# Side-chain substitutions in a minibinder against TsaE

Target, the tRNA threonylcarbamoyladenosine biosynthesis protein TsaE from Bacteroidota: MAADNEIIVQSVLALDEVASRILNTYPDSRVFAFHGSMGAGKTTLIKSLCKQLGVDATVSSPTFTIINEYVAEDGIYIYHFDFYRLKSAREAFDTGAADYLSGGGYCFIEWPEVAPEILPDGTIHISILPGSGESERLILIGHSIAASAD

Starting design, a 63-residue helical minibinder: SRKARYRRLLRRARRAVKEGVFPPKFLQYLDRAQKALEEGPKASESDKQIYRDVINFLAAFFK

A model of the two together, with the target as the first chain:
Amino acid sequence: MAADNEIIVQSVLALDEVASRILNTYPDSRVFAFHGSMGAGKTTLIKSLCKQLGVDATVSSPTFTIINEYVAEDGIYIYHFDFYRLKSAREAFDTGAADYLSGGGYCFIEWPEVAPEILPDGTIHISILPGSGESERLILIGHSIAASAD
Amino acid sequence: SRKARYRRLLRRARRAVKEGVFPPKFLQYLDRAQKALEEGPKASESDKQIYRDVINFLAAFFK
């Protein structure tokens, strides 16, 4: 019953294709957590996702606001979180992020490891790892897996 | 300890590759992460970055 985890070996220049594949593979998912070092392509992939959803505005990582908000073409809200500057999970909760994450809009989260506790069950995790070439990336996509009962 | 926890995450990830949860190509990343974990401060910056990215993903993935 669980969806297969997916690996994509792609140039960072082909992230529009990756974004389309993510949305087609997880059409009912709204919360996506992006793992990877600075410069890996997280924000670029989020820009592509927003474009696929019909966002016309310039998309950039939040710096001071922690959360940027956009509206998709069908009127659903998109929230782009960047937890990089937060010092603890408590600070993430204090921003009110949990209300956004449960609210039914799209949530794209950079640096989720700062506050893993805030992520709802069913969050899609996306990891962008460097590939063999400078622009090549390995992209892992999948649901979190509960610990074994045994 | 923290190192022991991370070793368990890496072992769990290798098992997940074997079970088809992650593709075989991920093994080379797990190998680099393991090497960086054991080398500690002496690991290259490139290997340290792979290590951090892999551990952060797995900690979230296997929560």

The site centers on target strand residues H35, H125, S127, L129, P130, L138 and L140, bordered by a helix bearing E113 and a loop bearing I145. The binder meets it mainly with helices 2 and 3. All structures and binding effects here are model predictions, not experimental findings.

Each candidate is compared with the parent, the best design so far. Substitutions always refer to the binder.

## R52Q

With R52Q, affinity for the target will probably increase. Position 52, in helix 3, makes no lasting target contact as either arginine or glutamine. The substitution removes a positive charge, but the contacts do not explain the gain. This candidate becomes the parent.

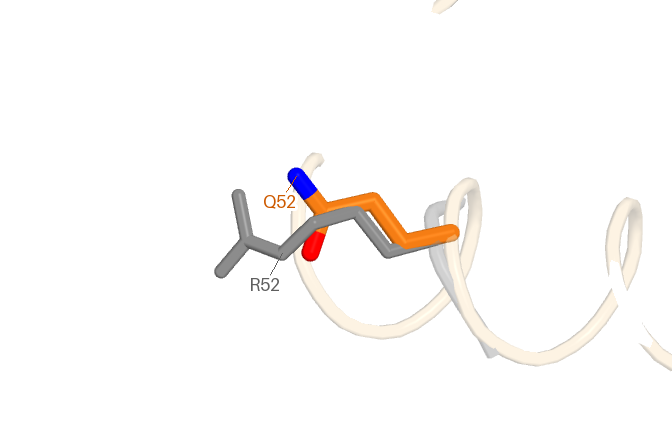
R52Q, with the old side chain gray and the new one orange; target residues, blue in close-ups, are too distant to be drawn. Here and below, any dashes link polar atoms that lie close in one sampled model; the discussion ignores those that don't recur across predictions.

## F26M/A60L/K63Y

If the binder is given F26M/A60L/K63Y, it will likely bind much worse. No reliable complex emerges. In the parent, F26 in helix 2 lies against target L129, L138 and L140, A60 in helix 3 touches target H125, and the terminal K63 touches target S144. Flexible methionine may cover the leucines less well than a ring, but the three effects cannot be separated. The parent stays.

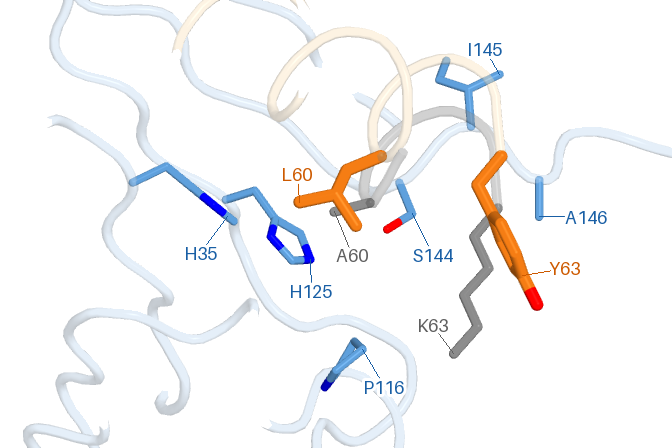
K63Y and A60L near target H35, H125, S144 and I145.

## V54Q

There is reason to expect that V54Q makes binding much weaker. V54, in helix 3, rests on target L129, and with glutamine the model cannot place the binder with confidence. A longer, polar side chain probably suits this greasy spot poorly. Valine is kept.

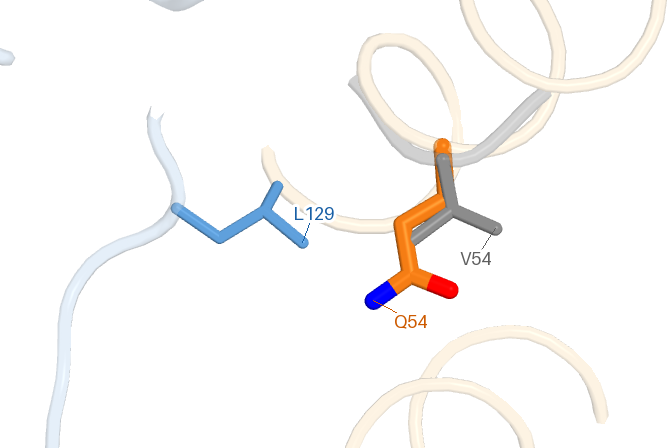
V54Q overlaid on the parent's pose, beside target L129.

## S46A/D47N/A60L

Carrying S46A/D47N/A60L, the modelled complex appears far more stable than the parent's. Positions 46 and 47, early in helix 3, have no persistent target contact before or after. Where A60 touched only target H125, L60 also reaches H35, P112, E113 and P116, and its backbone hydrogen-bonds to target S144.

Elsewhere, binder R12 gains a hydrogen bond to the backbone of target A146 and contact with A147, and binder V21 meets target I145. Binder D53 loses contact with target L129. Leucine filling spare room is a plausible explanation, although A60L is not tested alone. All three substitutions pass into the new parent.

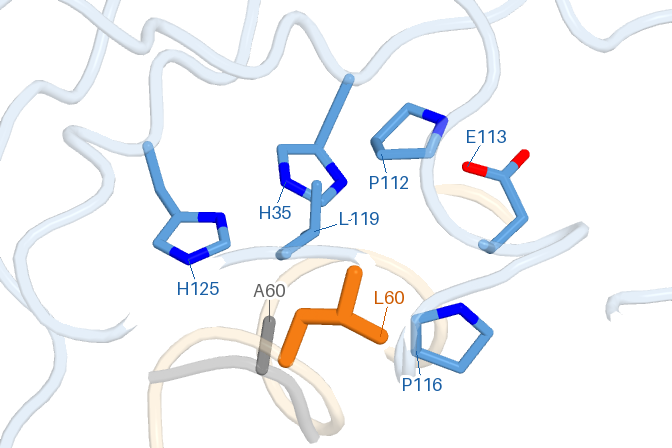
A60L among target H35, P112, E113, P116, L119 and H125.

## F26W/L60Y/F61L

With F26W/L60Y/F61L, affinity will probably fall sharply. The prediction settles on no dependable pose. Tryptophan may crowd the target leucines under binder F26, and tyrosine may overfill the space around binder L60. Leucine also replaces the ring of F61, which lies against target G142, H143 and I145 at the end of helix 3. None is carried forward.

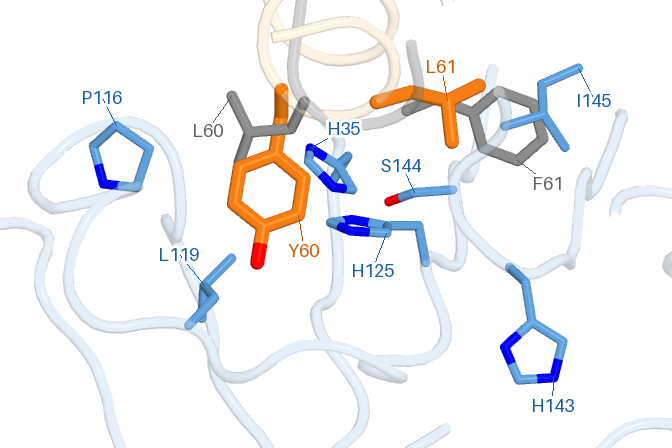
L60Y and F61L overlaid on the parent's pose, near target H35, P116, H125 and I145.

## D53Q

Given D53Q, the binder will likely bind far less well. D53, in helix 3, sits against target G36 and S37. Glutamine trades S37 for target L129 and hydrogen-bonds to target S127 and the backbones of H35 and I128. However, binder R12 loses its bond to target A146 and its packing against A147, while binder L60 loses target E113. The new bonds apparently do not make up for these losses, and aspartate stays.

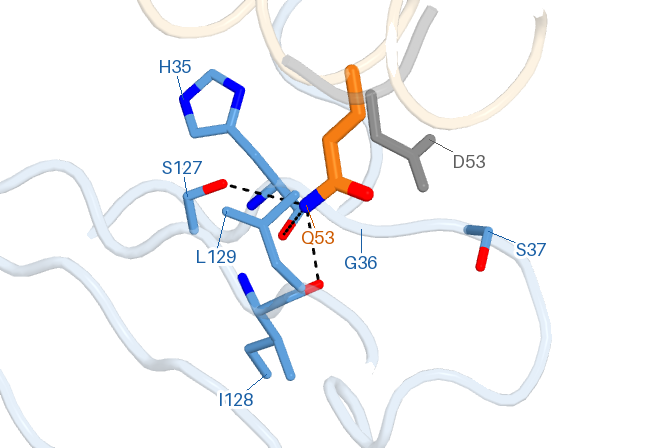
D53Q beside target H35, G36, S37, S127, I128 and L129.

## R5E/R12M/F61Y

R5E/R12M/F61Y is expected to weaken binding greatly. The binder's placement becomes uncertain. R5, in helix 1, has no regular target contact, but R12 in the same helix hydrogen-bonds to the backbones of target A146 and A147, which a methionine side chain cannot reproduce. F61Y adds a hydroxyl near the target's I145 loop. Any of these could contribute, and the parent is retained.

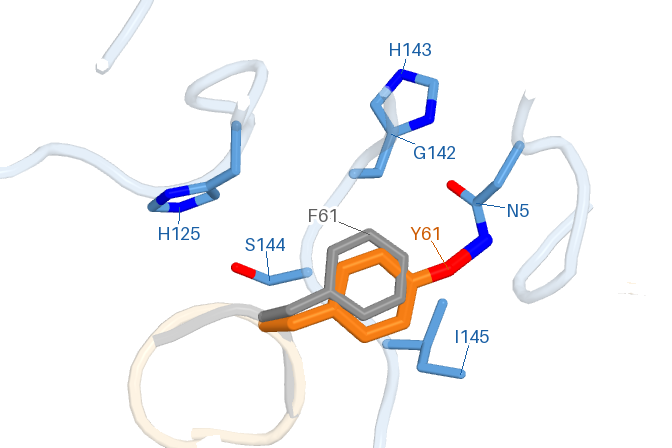
F61Y near target N5, H125, G142, H143 and I145.

## F26I/F61Y/K63F

With F26I/F61Y/K63F, the predicted complex looks much less stable than the parent's. It has no trustworthy arrangement. Branched isoleucine may fail to span the target leucines as F26 does. The other substitutions alter residues that both form backbone hydrogen bonds with target I145, so that pairing may also suffer. The candidate is dropped.

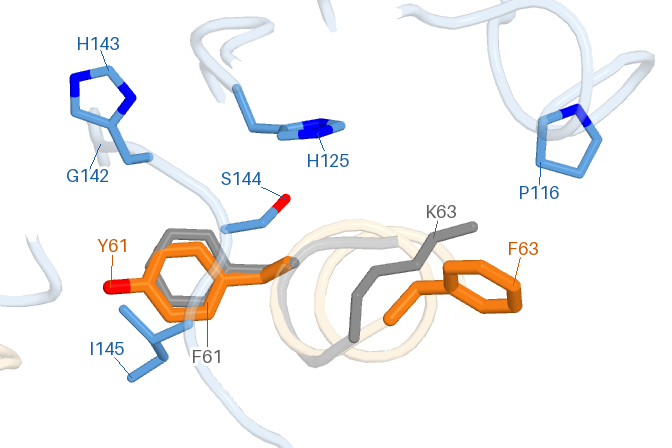
F61Y and K63F overlaid on the parent's pose, near target G142, H143, S144 and I145.

## A59K/L60F/F61Y

With A59K/L60F/F61Y, affinity will probably drop steeply. No convincing binding mode is found. Binder A59 has no stable target contact, whereas L60 and F61 both sit in the interface. Enlarging these neighbors together may crowd the end of helix 3 against target H125, though no single cause is established. The parent stands.

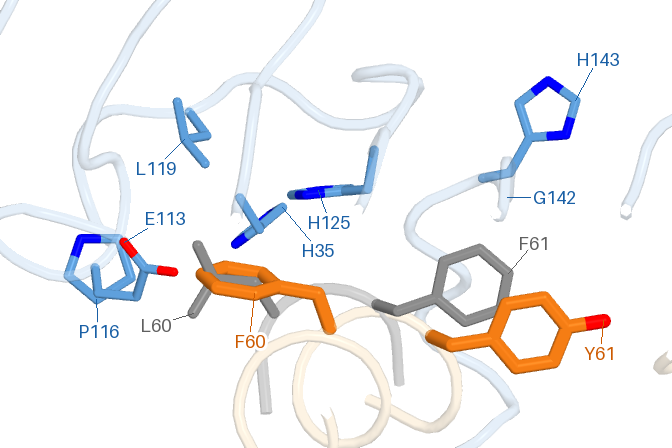
L60F and F61Y near target H35, E113, P116, H125 and H143.

## F26H/F57I/F62I

If the binder receives F26H/F57I/F62I, it will likely bind much more poorly. The model offers no firm pose. Besides F26 on the target leucines, this removes F57 of helix 3, which covers target H35, S127 and L140, and F62 of the tail, which touches target I145 and A147. Polar histidine and smaller isoleucines probably provide too little nonpolar surface. All three phenylalanines are kept.

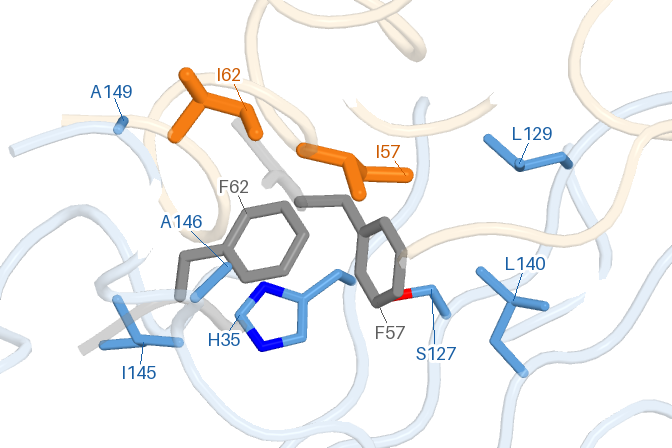
F57I and F62I near target H35, S127, L140 and I145.

## F62W

There is reason to expect far weaker binding with F62W. Tryptophan keeps the contact with target I145 but loses A147. Binder R12 also loses its bond to target A146 and its packing against A147, and binder V21 leaves target I145. The larger ring seems to unsettle this whole loop, so F62 stays.

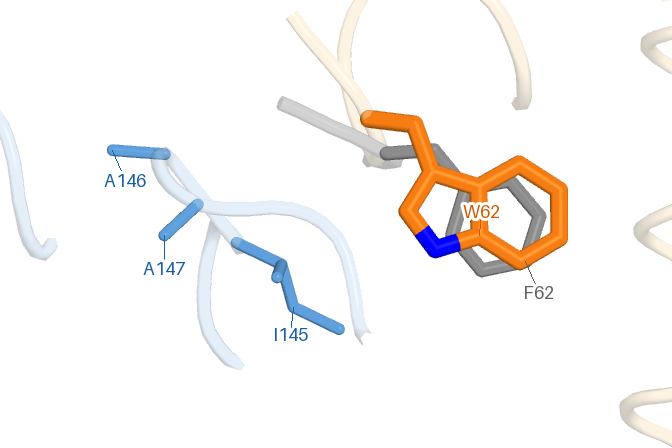
F62W beside target I145, A146 and A147.

## P23E

Carrying P23E, the modelled complex appears much less stable. P23, in the loop before helix 2, nestles against target I7 and L140, while the glutamate variant cannot be docked reliably. Introducing charge beside nonpolar residues and losing proline's rigidity could both matter. Proline is retained.

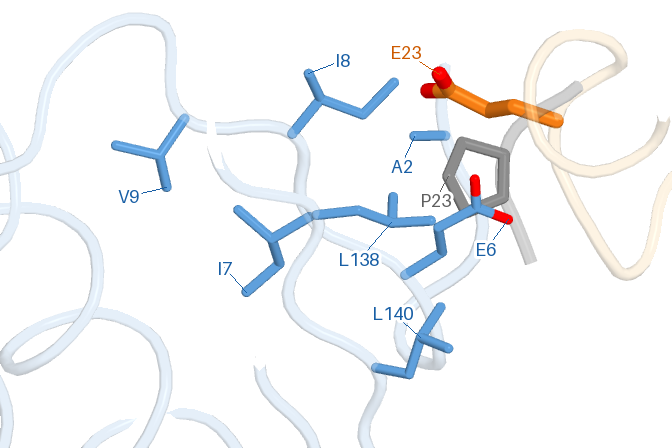
P23E near target I7, V9, L138 and L140.

## R12Y/F26V/F61L

With R12Y/F26V/F61L, affinity will probably decrease greatly. No well-defined complex results. Tyrosine is unlikely to mimic the bonds from binder R12 to the target backbone, and valine and leucine shrink the side chains facing target L140 and I145, respectively. Their individual costs are unresolved here, and the parent is unchanged.

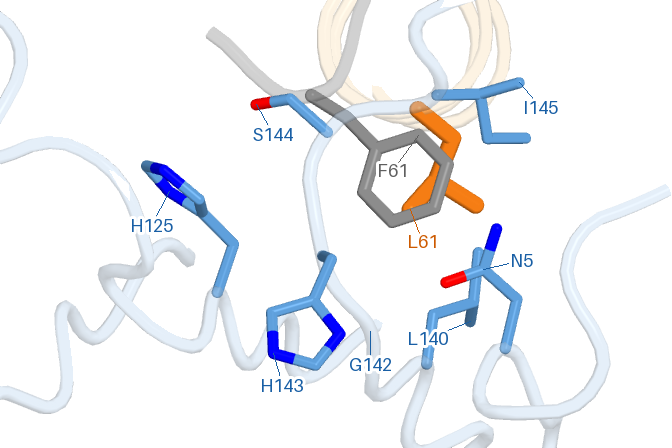
F61L near target H125, L140, G142, H143 and I145.

## Y29L

Given Y29L, the binder will likely bind about as well as the parent. Y29, in helix 2, touches target L129, P130 and L138 and hydrogen-bonds to the P130 backbone. Leucine keeps only L129. This suggests that the other contacts add little, or that leucine compensates in some unseen way. With no gain, tyrosine stays.

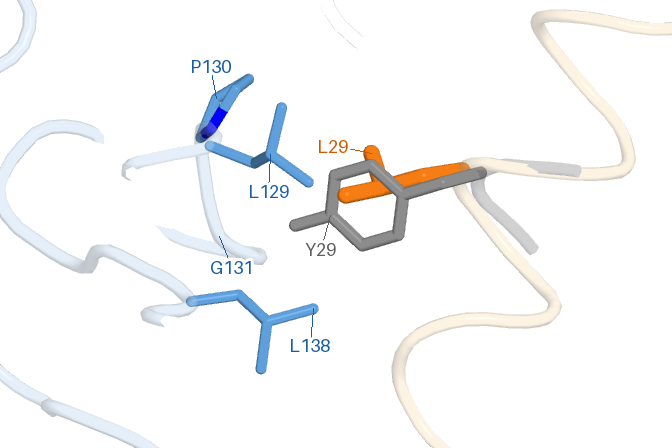
Y29L beside target L129, P130, G131 and L138.

## F57Q

F57Q is expected to make binding much weaker. With glutamine replacing the ring over target H35, S127 and L140, the model finds no credible pose. This single substitution suggests that the center of the site needs a broad nonpolar side chain, even with polar target residues nearby. F57 is kept.

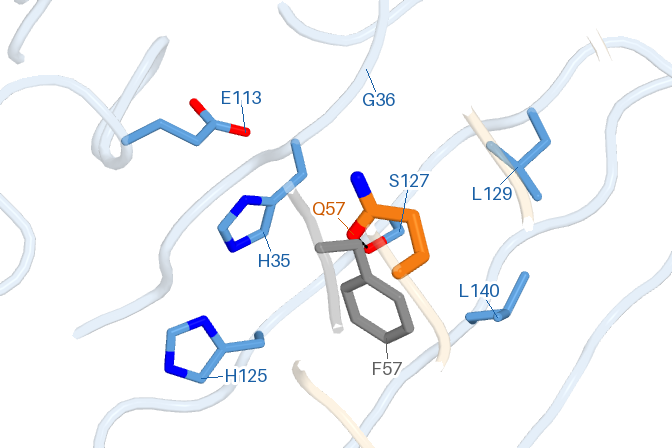
F57Q near target H35, H125, S127, L129 and L140.

## F22Y

With F22Y, the predicted complex looks far less stable than the parent's. Binder loop residue F22 touches target I7 and L140; tyrosine keeps only I7, and the binder shifts. Binder F26 picks up target I7 and binder D53 regains target L129, but binder R12 and V21 lose contacts along target I145 to A147. The added hydroxyl probably cannot be accommodated in the original pose. The parent stays.

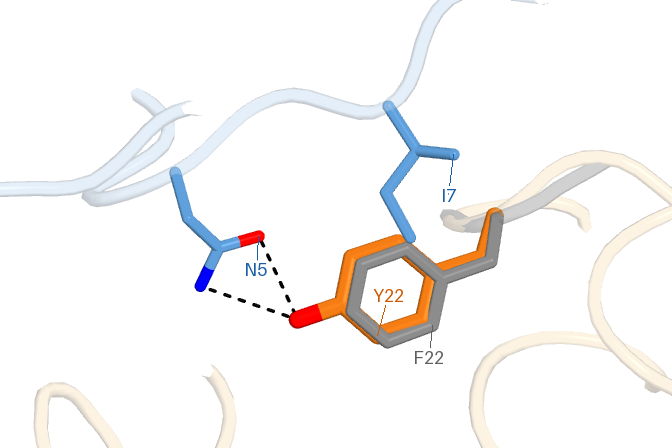
F22Y near target N5 and I7, with the parent overlaid on the new pose.

## F61L

With F61L alone, affinity will probably fall substantially. Leucine keeps target G142, H143 and the backbone hydrogen bond with I145, but no longer packs against I145. The binder contacts from R12 and V21 that F62W disturbed are lost again. The ring appears to help seat this target loop, and its removal may have contributed in both earlier candidates containing F61L. F61 is retained.

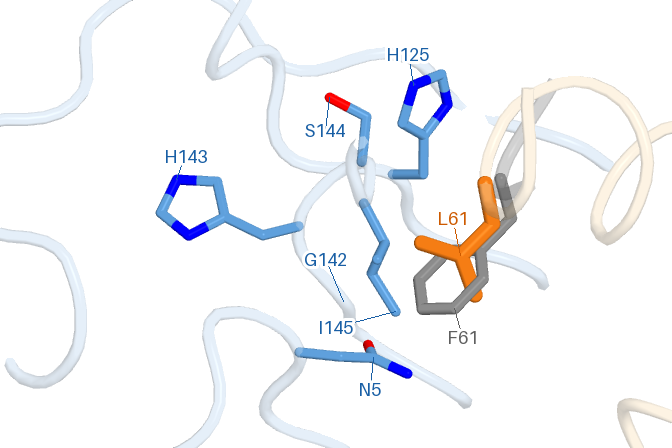
F61L beside target N5, H125, G142, H143, S144 and I145.

## What the predictions favor

The best design carries S46A/D47N/R52Q/A60L. It has a confidently modelled interface and is predicted to bind far better than the starting design.

Final sequence: SRKARYRRLLRRARRAVKEGVFPPKFLQYLDRAQKALEEGPKASEANKQIYQDVINFLALFFK

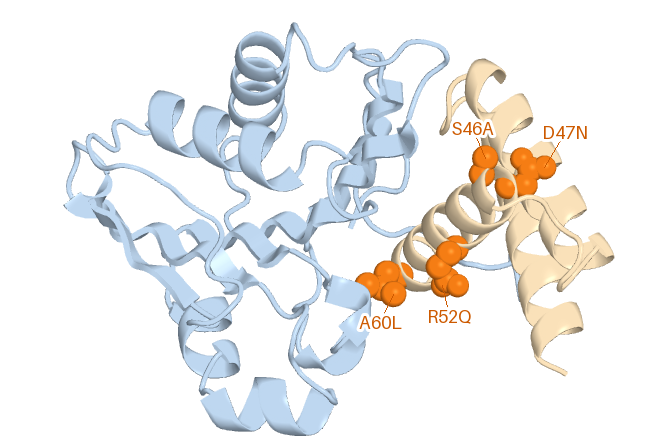
The final complex, with the target pale blue, the binder pale orange and side chains that differ from the start as orange spheres.

Across the target's strands, the predictions favor nonpolar binder side chains: F22 and P23 at target I7 and L140, V54 at L129, and F57 over H35, S127 and L140. Phenylalanine also looks preferable at binder position 26, although it is only ever replaced alongside other residues. Binder position 29 accepts tyrosine or leucine.

Between target H35, P116 and H125, leucine at binder position 60 is favored, with the caveat that it arrives with two other substitutions and its aromatic replacements are never tested alone. The target's I145 loop appears to want phenylalanine at binder positions 61 and 62, supported by V21 and by hydrogen bonds from R12.

The predictions argue against polar or charged groups in the nonpolar contacts, a larger ring at binder position 62, leucine at 61, and glutamine in place of D53. Keeping the existing fit against the target's I145 loop appears to matter more than adding hydrogen bonds elsewhere.